Reading an antibody interface on spermidine acetyltransferase

A tryptophan in a loop was the landmark of this site on spermidine acetyltransferase from Pseudomonadota. Both the heavy chain (HC) and the light chain (LC) of the starting antibody Fv leaned against it. All structures and outcomes here were computed rather than measured, with each effect judged by comparing the scores of predicted interfaces.

Target sequence: MIELRTITRDDWETCIDLKVARHQAHFVASNLYSLAQSRFLPGFRAVGIHHGGRMVGFALYGPDADDGHYWLYRLMIDRRYQGKGHGRAALQRIIASVRRTRRRSDRLMVAYAVDNDVARQLYRDAGFVEQGLAPWGETMACLMLPEPSHRSGTVAGAPGGRAAHGVPA

Starting Fv: VH: EVQLVQSGAEVKKPGSSVKVSCKASGGTFSTHKISWVRQAPGQGLEWMGGIIPLGDFTNYAQKFQGRVTITADESTSTAYMELSSLRSEDTAVYYCARSAKGDLLSLFSWGQGTLVTVSS VL: NFMLTQPHSVSESPGKTVTISCTRSSGDDGGYFFYWYQQRPGSAPTTVIYRSSNRPSGVPDRFSGSIDSSSNSASLTISGLKTEDEADYYCQSSDEDTFYIVFGGGTKLTVL

Computed backbone of the complex, before any changes:
Amino acid sequence: MIELRTITRDDWETCIDLKVARHQAHFVASNLYSLAQSRFLPGFRAVGIHHGGRMVGFALYGPDADDGHYWLYRLMIDRRYQGKGHGRAALQRIIASVRRTRRRSDRLMVAYAVDNDVARQLYRDAGFVEQGLAPWGETMACLMLPEPSHRSGTVAGAPGGRAAHGVPA
Amino acid sequence: EVQLVQSGAEVKKPGSSVKVSCKASGGTFSTHKISWVRQAPGQGLEWMGGIIPLGDFTNYAQKFQGRVTITADESTSTAYMELSSLRSEDTAVYYCARSAKGDLLSLFSWGQGTLVTVSS
Amino acid sequence: NFMLTQPHSVSESPGKTVTISCTRSSGDDGGYFFYWYQQRPGSAPTTVIYRSSNRPSGVPDRFSGSIDSSSNSASLTISGLKTEDEADYYCQSSDEDTFYIVFGGGTKLTVL
């Protein structure tokens, strides 16, 4: 039902016209900004969230250059399509995508404004655990992903912090 | 912790150029935006432009287009701002500031500033 | 392009609360982030509010930021004023289409 599709030359204008509600705008960067930013985020995916053949949202996620963990930088649903479970379904698809494609990270990270209760509940329901405040003041949360079965005595390392759910770090 | 250390104060003649350096430590250099902001004596902050070192992407405020050149050297984690055709009104403290990762519109970490004095 | 308008100065007594406004001259429904910077005399600016309401590490919890999307404005509120809060305060917003950064004219806070 929900499908993630890489943004292309044929649909990027549709993507940048997607908007959250006005009262949500201070929690999420515009899709135009996010698409431009994605050119400077090696290994990140910028995807349209599709339902019934229609783009209803946008997400930006990938491996962070500073800490090597996967981060969900952006997740938005256009105001006309909210309240239908699309954000929750998209998040599950993103988690599945990261589990299939990750290389060296054992986690998916997100950050959101301390007063963004909708984001907090969305991520908590998906199994993210809050890890305190980032240096820039947003709440960080983490979803642990099982490590691949390579048992030769190696132990994995430490986390870092970044923003998500339309509110970048 | 990101730290930005700028080059020292400069005294310049009108018509000359100045090049100020900004060395970053901490975090990944290439994916953060470095902006340059100046402040004339007794005046407010004025954004001049910035660079994202990955791909050498620059943008400049209209007022400085044609006079400012911003560059970056990834091997030394150093950004540079060169302002040409200096005039007395270019006397200011010049700051570099680095974005928070994931927010290229922020000026999260600031350098100490570099005083540039333009006098005949 | 747009302008950010701040009051030129504000003053208040120690222990009281002050609010500094920042109004963006043109509205755009694409989402506005506001940033606040404190600058003490002779020093570089420091970030006190990130993305409208977030308080960076080390900033006292008496500093808070808010926005009013219907009026295209942001506010910095400082409660329990201390003499060390005497400084210039700048708001910043950005044009997300051009990536231009715009500062307000600054507000001098005097703590009497």
């Amino acid at each position: 039902m929900i499908e993630l599709r890489t943004i292309t030359r044929d649909d990027w204008e549709t993507c940048i016209d997607l908007k959250v509600a006005r009262h949500q705008a201070h929690f999420v960067a515009s899709n135009l900004y996010s698409l431009a930013q994605s050119r400077f985020l090696p290994g990140f995916r910028a995807v349209g969230i599709h339902h019934g053949g229609r783009m209803v949202g946008f997400a930006l996620y990938g491996p962070d250059a500073d800490d090597g963990h996967y981060w969900l930088y952006r997740l938005m649903i256009d105001r006309r399509y909210q309240g239908k479970g699309h954000g929750r379904a998209a998040l599950q698809r993103i988690i599945a995508s990261v589990r299939r494609t990750r290389r060296r990270s054992d986690r998916l990270m997100v950050a959101y404004a301390v007063d963004n209760d909708v984001a907090r509940q969305l991520y908590r329901d998906a199994g993210f655990v809050e890890q305190g405040l980032a240096p820039w003041g947003e709440t960080m949360a983490c979803l642990m992903l099982p490590e691949p079965s390579h048992r030769s005595g190696t132990v994995a390392g430490a986390p870092g912090g970044r923003a998500a759910h339309g509110v970048p770090a | 912790e990101v730290q930005l250390v700028q080059s020292g104060a400069e005294v310049k003649k009108p018509g000359s150029s100045v090049k100020v350096s900004c060395k970053a430590s901490g975090g990944t250099f290439s994916t953060h935006k470095i902006s340059w902001v100046r402040q004339a004596p007794g005046q407010g902050l004025e954004w001049m432009g910035g660079i994202i070192p990955l791909g050498d992407f620059t943008n400049y405020a209209q007022k400085f287009q044609g006079r400012v050149t911003i560059t970056a050297d990834e091997s030394t984690s150093t950004a540079y701002m060169e302002l040409s055709s200096l005039r007395s009104e270019d006397t200011a403290v010049y700051y570099c500031a680095r974005s928070a990762k994931g927010d290229l519109l922020s000026l999260f970490s600031w350098g100490q500033g570099t005083l540039v004095t333009v006098s005949s | 392009n747009f302008m950010l308008t701040q009051p030129h100065s504000v003053s208040e007594s120690p222990g009281k609360t002050v609010t500094i406004s920042c109004t963006r001259s043109s509205g755009d429904d694409g989402g506005y982030f506001f940033y606040w910077y404190q600058q003490r005399p002779g020093s570089a600016p420091t970030t006190v509010i990130y993305r409208s309401s977030n308080r960076p590490s080390g900033v006292p919890d008496r500093f808070s930021g808010s926005i009013d999307s219907s009026s295209n404005s942001a506010s910095l509120t400082i409660s329990g004023l201390k003499t060390e809060d005497e400084a210039d305060y700048y708001c910043q917003s950005s044009d997300e289409d051009t990536f231009y950064i715009v500062f307000g004219g600054g507000t001098k806070l005097t703590v009497l």

Binder residues carry an HC or LC label, and unlabelled residues belong to the target. Numbering is sequential along each chain, without an antibody scheme.

Besides that tryptophan, W136, the site offered an acidic patch at D64 and D66, a helical face bearing Y33, Q37 and F40, and a stretch from H26 to S30. Each step mutated the incumbent, the best design so far, and only a superior variant replaced it.

1. HC T31→G with LC P56→G was far inferior by the score. HC T31 had grazed F40 and P42, while LC P56 had rested on W136. The variant could not be placed reliably on the target, so its contacts were unknown. The glycines may have loosened their loops, but neither could be blamed individually.

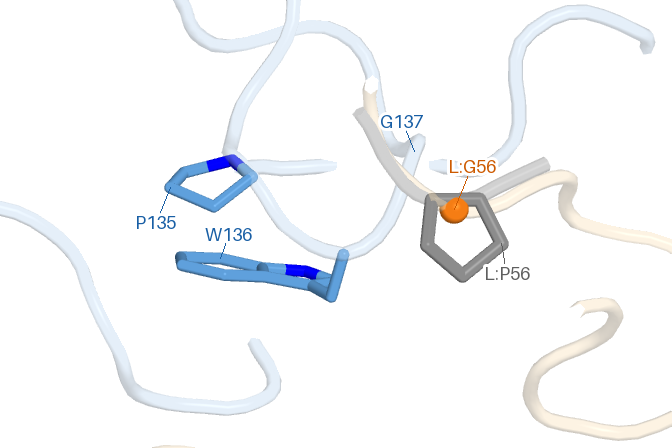
LC P56→G beside target P135, W136 and G137, with the old side chain gray, the new one orange and target residues blue. Throughout, dashed lines are the polar contacts of just the one model drawn; the text goes by what most predictions agree on, which may be fewer bonds.

2. HC T28→S with HC F108→L scored as superior and became the incumbent. In CDR-H1, serine kept the backbone hydrogen bond to D66 but gave up threonine's side-chain bonds to A65 and D66. In CDR-H3, leucine took over the packing on W136. HC K101 also reached Y73, and LC Y50 reached E138, so smaller side chains may have let their neighbours settle closer.

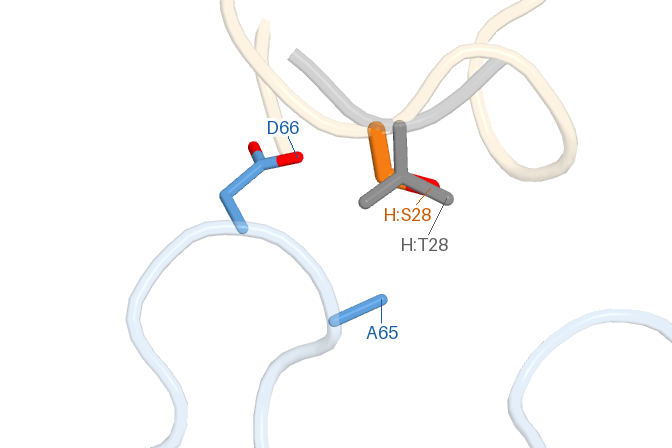
HC T28→S with target A65 and D66.

3. HC L54→Y was superior by the score and was carried forward. This CDR-H2 position lay against F40 and P42 both before and after. An aromatic ring plausibly fitted the phenylalanine and proline surfaces better than branched leucine, even though LC S53 lost a hydrogen bond to D115.

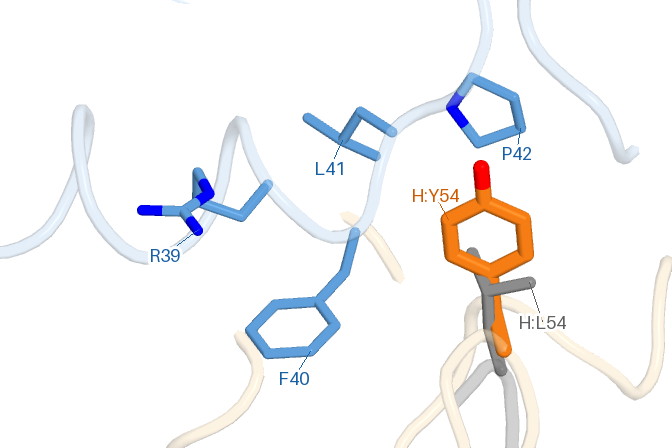
HC L54→Y near target R39, F40, L41 and P42.

4. LC F33→L left the score about level, and the incumbent stayed. The CDR-L1 phenylalanine had spanned H26 through A29, whereas leucine met only H26. Either that broad contact mattered little, or its loss was offset as LC R51 ceased to crowd the similarly charged R74.

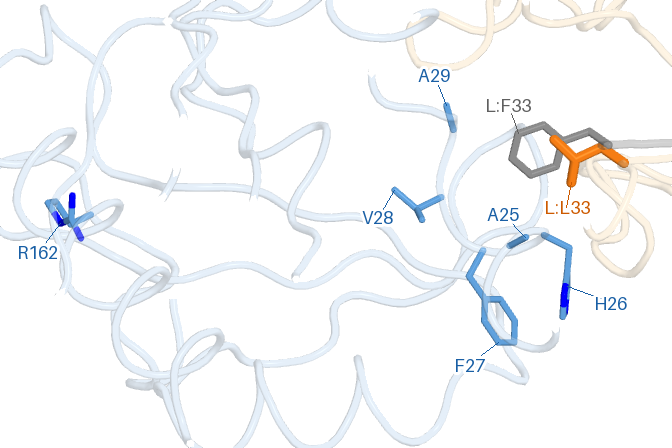
LC F33→L along target residues A25 to A29.

5. HC K101→R with HC L108→Y proved inferior by the score. Arginine kept the CDR-H3 salt bridges to D64 and D66 and added D67, while losing touch with Y73. Tyrosine stayed on W136 and hydrogen-bonded to the P135 backbone. These contacts looked favorable and did not explain the decline.

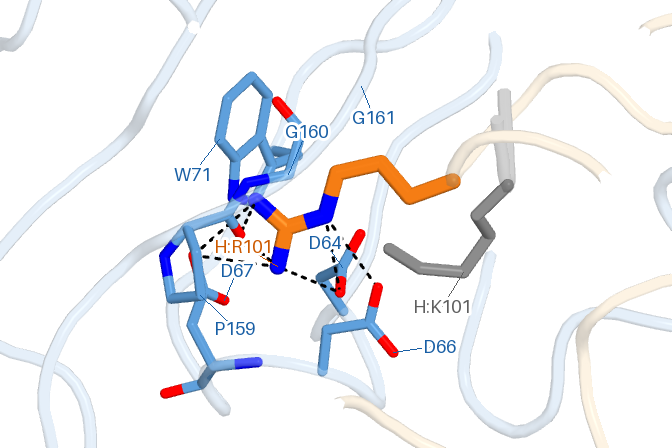
HC K101→R among target D64, D66, D67 and W71.

6. LC R55→N made no real difference to the score and was dropped. Both side chains in this CDR-L2 position only skimmed W136 and G137. New contacts elsewhere, including a hydrogen bond from LC Y32 to R22, brought no net benefit.

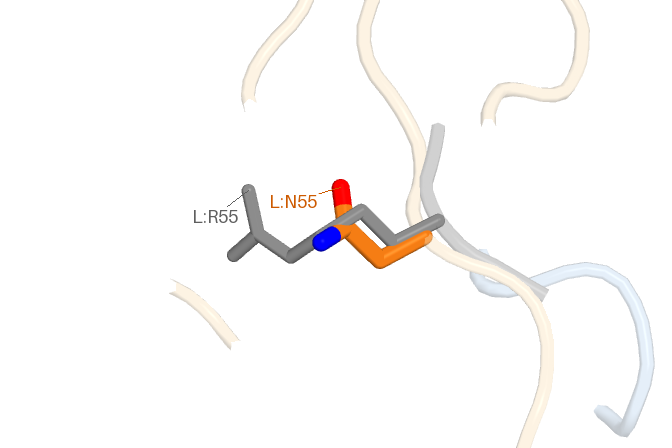
LC R55→N, with no target residue near enough to draw.

7. LC N54→D with LC E96→Q was superior by the score, and both mutations were kept. In CDR-L2, aspartate preserved the packing on A113, G137 and E138 and gained a hydrogen bond to the V114 backbone, despite the nearby negative charge of E138. In CDR-L3, glutamine traded contact with Y33 for A29 and bonded to the backbone of S30 as well as its side chain. Either new backbone bond could have helped.

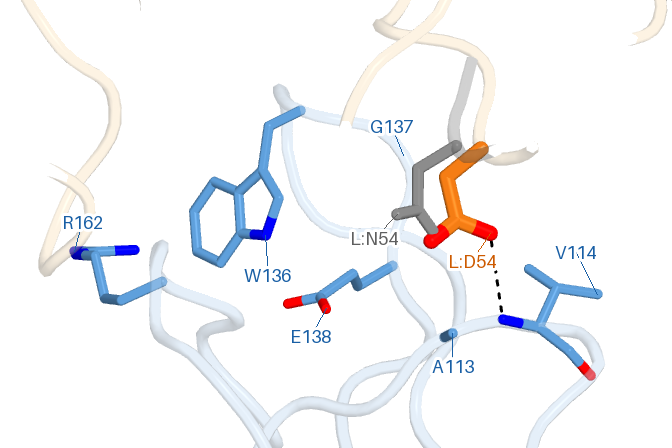
LC N54→D next to target A113, V114, G137 and E138.

8. HC D103→K with LC D54→M scored as far inferior. HC D103 had made only glancing contact with Y33 and Q37, and its replacement formed a salt bridge with E138. Methionine retained the local packing but lost the V114 bond, while LC Y50 left E138 and LC P56 left W136. The new charge pair may have come at the expense of CDR-L2's fit.

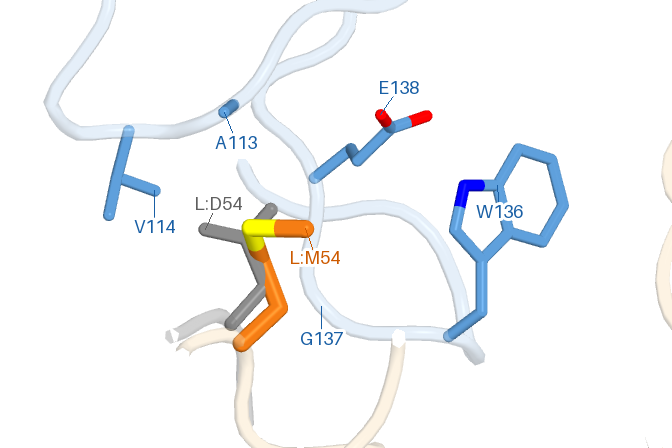
LC D54→M with target A113, V114, W136, G137 and E138.

9. HC G27→T with HC F57→Y roughly tied the incumbent's score and was set aside. HC position 27 remained at the fringe of D66, and tyrosine lay on F40 as phenylalanine had, its hydroxyl finding no partner. Nearby, HC S28 switched from a backbone to a side-chain bond with D66.

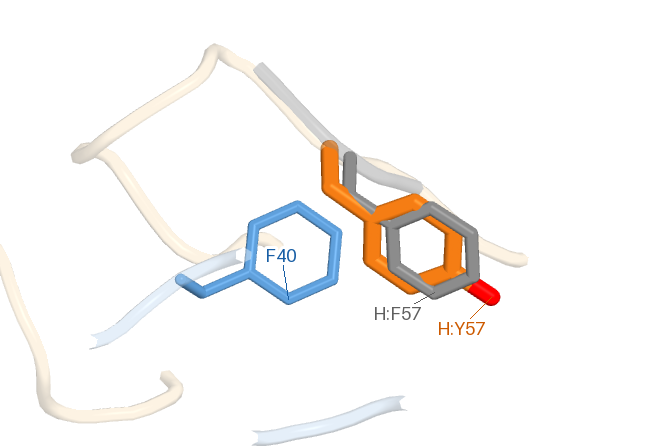
HC F57→Y beside target F40.

10. HC K101→R with LC Y32→S scored about evenly, leaving the incumbent in place. Arginine again added a salt bridge to D67, but lacked lysine's packing on W71 and Y73. Serine shed only faint contacts with R22 and A25. This cast suspicion on HC L108→Y in step 5, although the backgrounds and partner mutations differed.

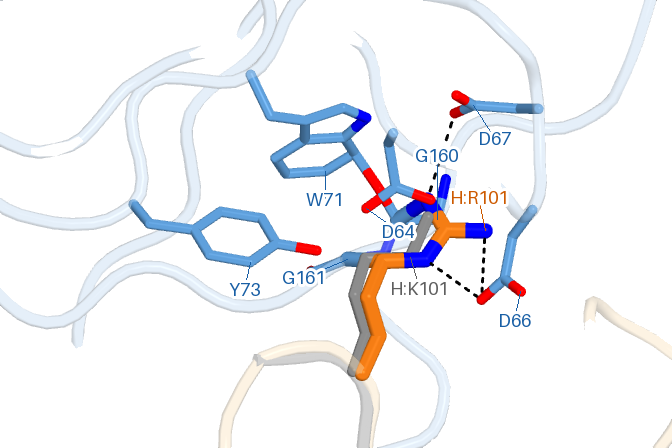
HC K101→R near target D64, D66, D67, W71 and Y73.

11. HC F57→Y with HC A100→V was neither superior nor inferior by the score, and was not adopted. The larger side chains kept the same partners, F40 and W136 respectively. A backbone hydrogen bond to Q37 simply passed from HC G102 to HC K101.

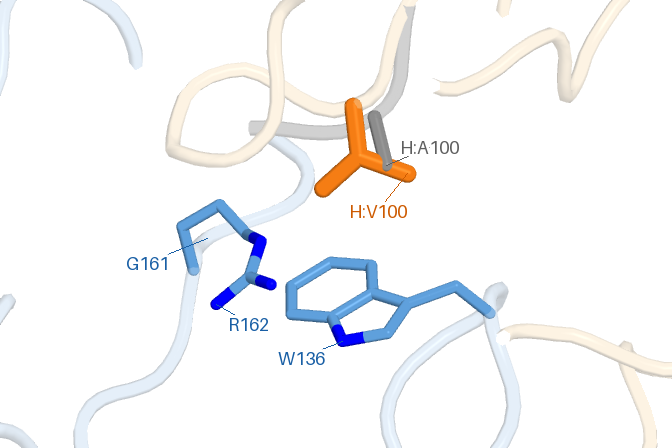
HC A100→V with target W136, G161 and R162.

12. LC P56→E with LC F99→Y came out inferior by the score. Glutamate scarcely reached W136, where proline had nestled. Tyrosine kept the packing on Y33 and A36 and added hydrogen bonding to the target backbone. Losing proline's ring against the tryptophan seemed the likelier cause, consistent with step 1, though neither step isolated it.

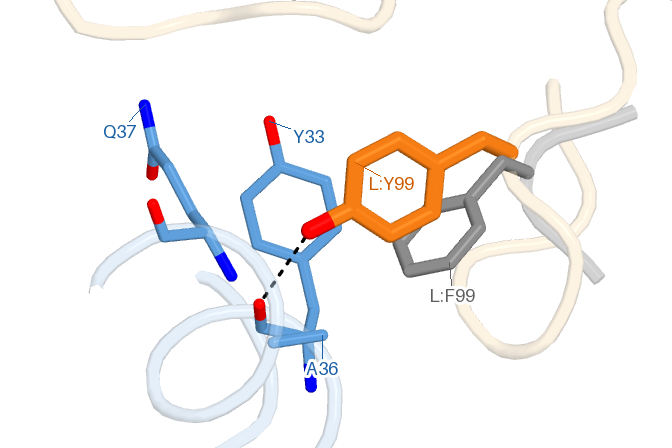
LC F99→Y beside target Y33, A36 and Q37.

13. HC R98→K with LC S52→G left the score essentially unchanged, so the incumbent stood. The original residues had merely brushed D66 and H26 respectively, and their replacements made no consistent target contact. There was apparently little to lose.

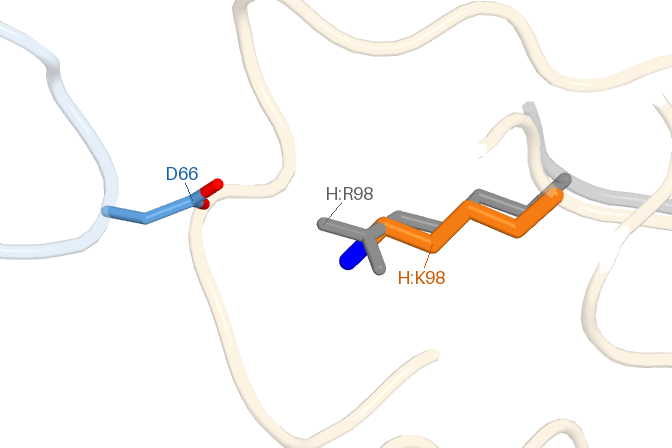
HC R98→K near target D66.

14. HC F57→L with LC S53→G scored on a par with the incumbent and was not kept. Leucine still sat against F40, while glycine gave up a marginal contact with D115. Together with steps 9 and 11, this suggested that several kinds of hydrophobic side chain could serve at HC position 57.

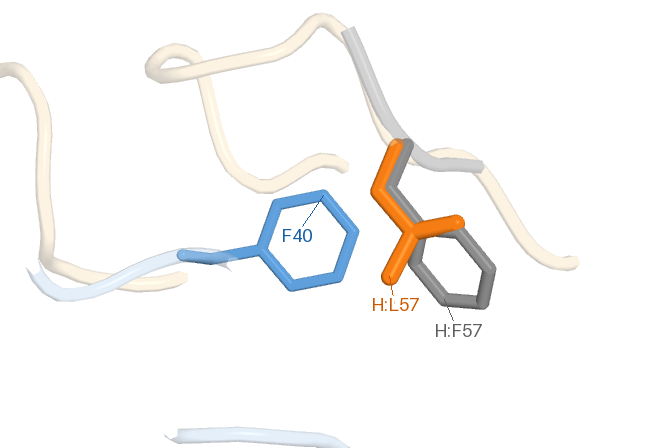
HC F57→L with target F40.

15. HC D103→N with LC Q96→M was comparable by the score and went no further. Asparagine stayed at the edge of Y33 and Q37. Methionine lay against A29 and S30 without glutamine's hydrogen bonds. Those bonds therefore looked dispensable, although a new one from LC R51 to the F27 backbone may have compensated.

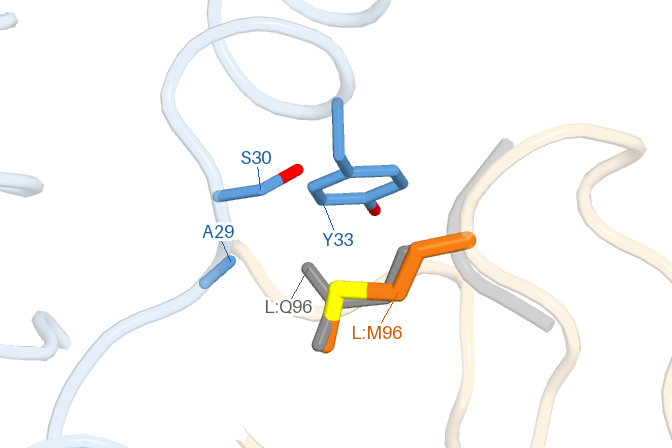
LC Q96→M alongside target A29, S30 and Y33.

16. LC D54→R was inferior by the score. Arginine turned the repulsion with E138 into a salt bridge, but lost the A113 contact and the V114 bond. HC A100 also came off W136, and LC Y50 off E138. A compact fit appeared to matter more here than complementary charge.

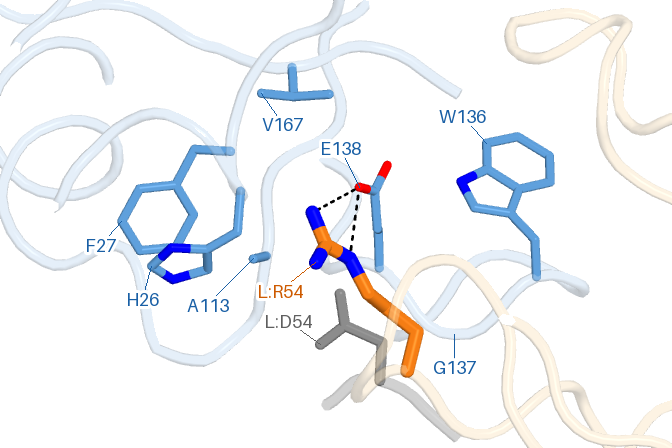
LC D54→R among target A113, W136, G137 and E138.

The best design was the incumbent from step 7, far superior to the start by the score and with a confidently predicted interface. It carried HC T28→S, HC L54→Y, HC F108→L, LC N54→D and LC E96→Q.

Final Fv: VH: EVQLVQSGAEVKKPGSSVKVSCKASGGSFSTHKISWVRQAPGQGLEWMGGIIPYGDFTNYAQKFQGRVTITADESTSTAYMELSSLRSEDTAVYYCARSAKGDLLSLLSWGQGTLVTVSS VL: NFMLTQPHSVSESPGKTVTISCTRSSGDDGGYFFYWYQQRPGSAPTTVIYRSSDRPSGVPDRFSGSIDSSSNSASLTISGLKTEDEADYYCQSSDQDTFYIVFGGGTKLTVL

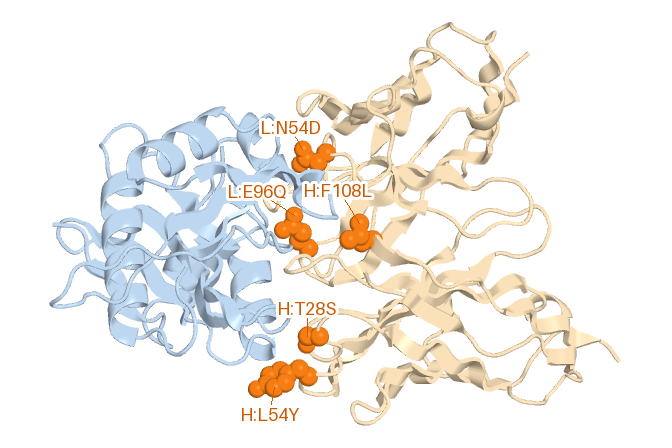
The final complex, with the target pale blue, the binder pale orange and side chains that differ from the start as orange spheres.

For this target, the predictions favored a nonpolar surround for W136, built from HC A100, HC L108, LC Y50 and LC P56. They preferred tyrosine to leucine at HC 54, against F40 and P42, while HC 57 accepted phenylalanine, tyrosine or leucine. The acidic patch paired with a positive side chain at HC 101, where arginine showed no advantage over lysine, and with polar HC S28 and HC H32. Hydrophobic HC L104, HC L105 and LC F99 covered Y33, though the leucines were never varied. At LC 54, the favored design had a short aspartate able to bond to the V114 backbone, and at LC 96 an uncharged side chain.

The predictions argued against a long side chain at LC 54. On the weaker evidence of paired mutations, they also discouraged replacing LC P56, or placing glycine at HC 31, lysine at HC 103 or tyrosine at HC 108. An extra salt bridge brought no gain in predicted binding when the surrounding packing was lost.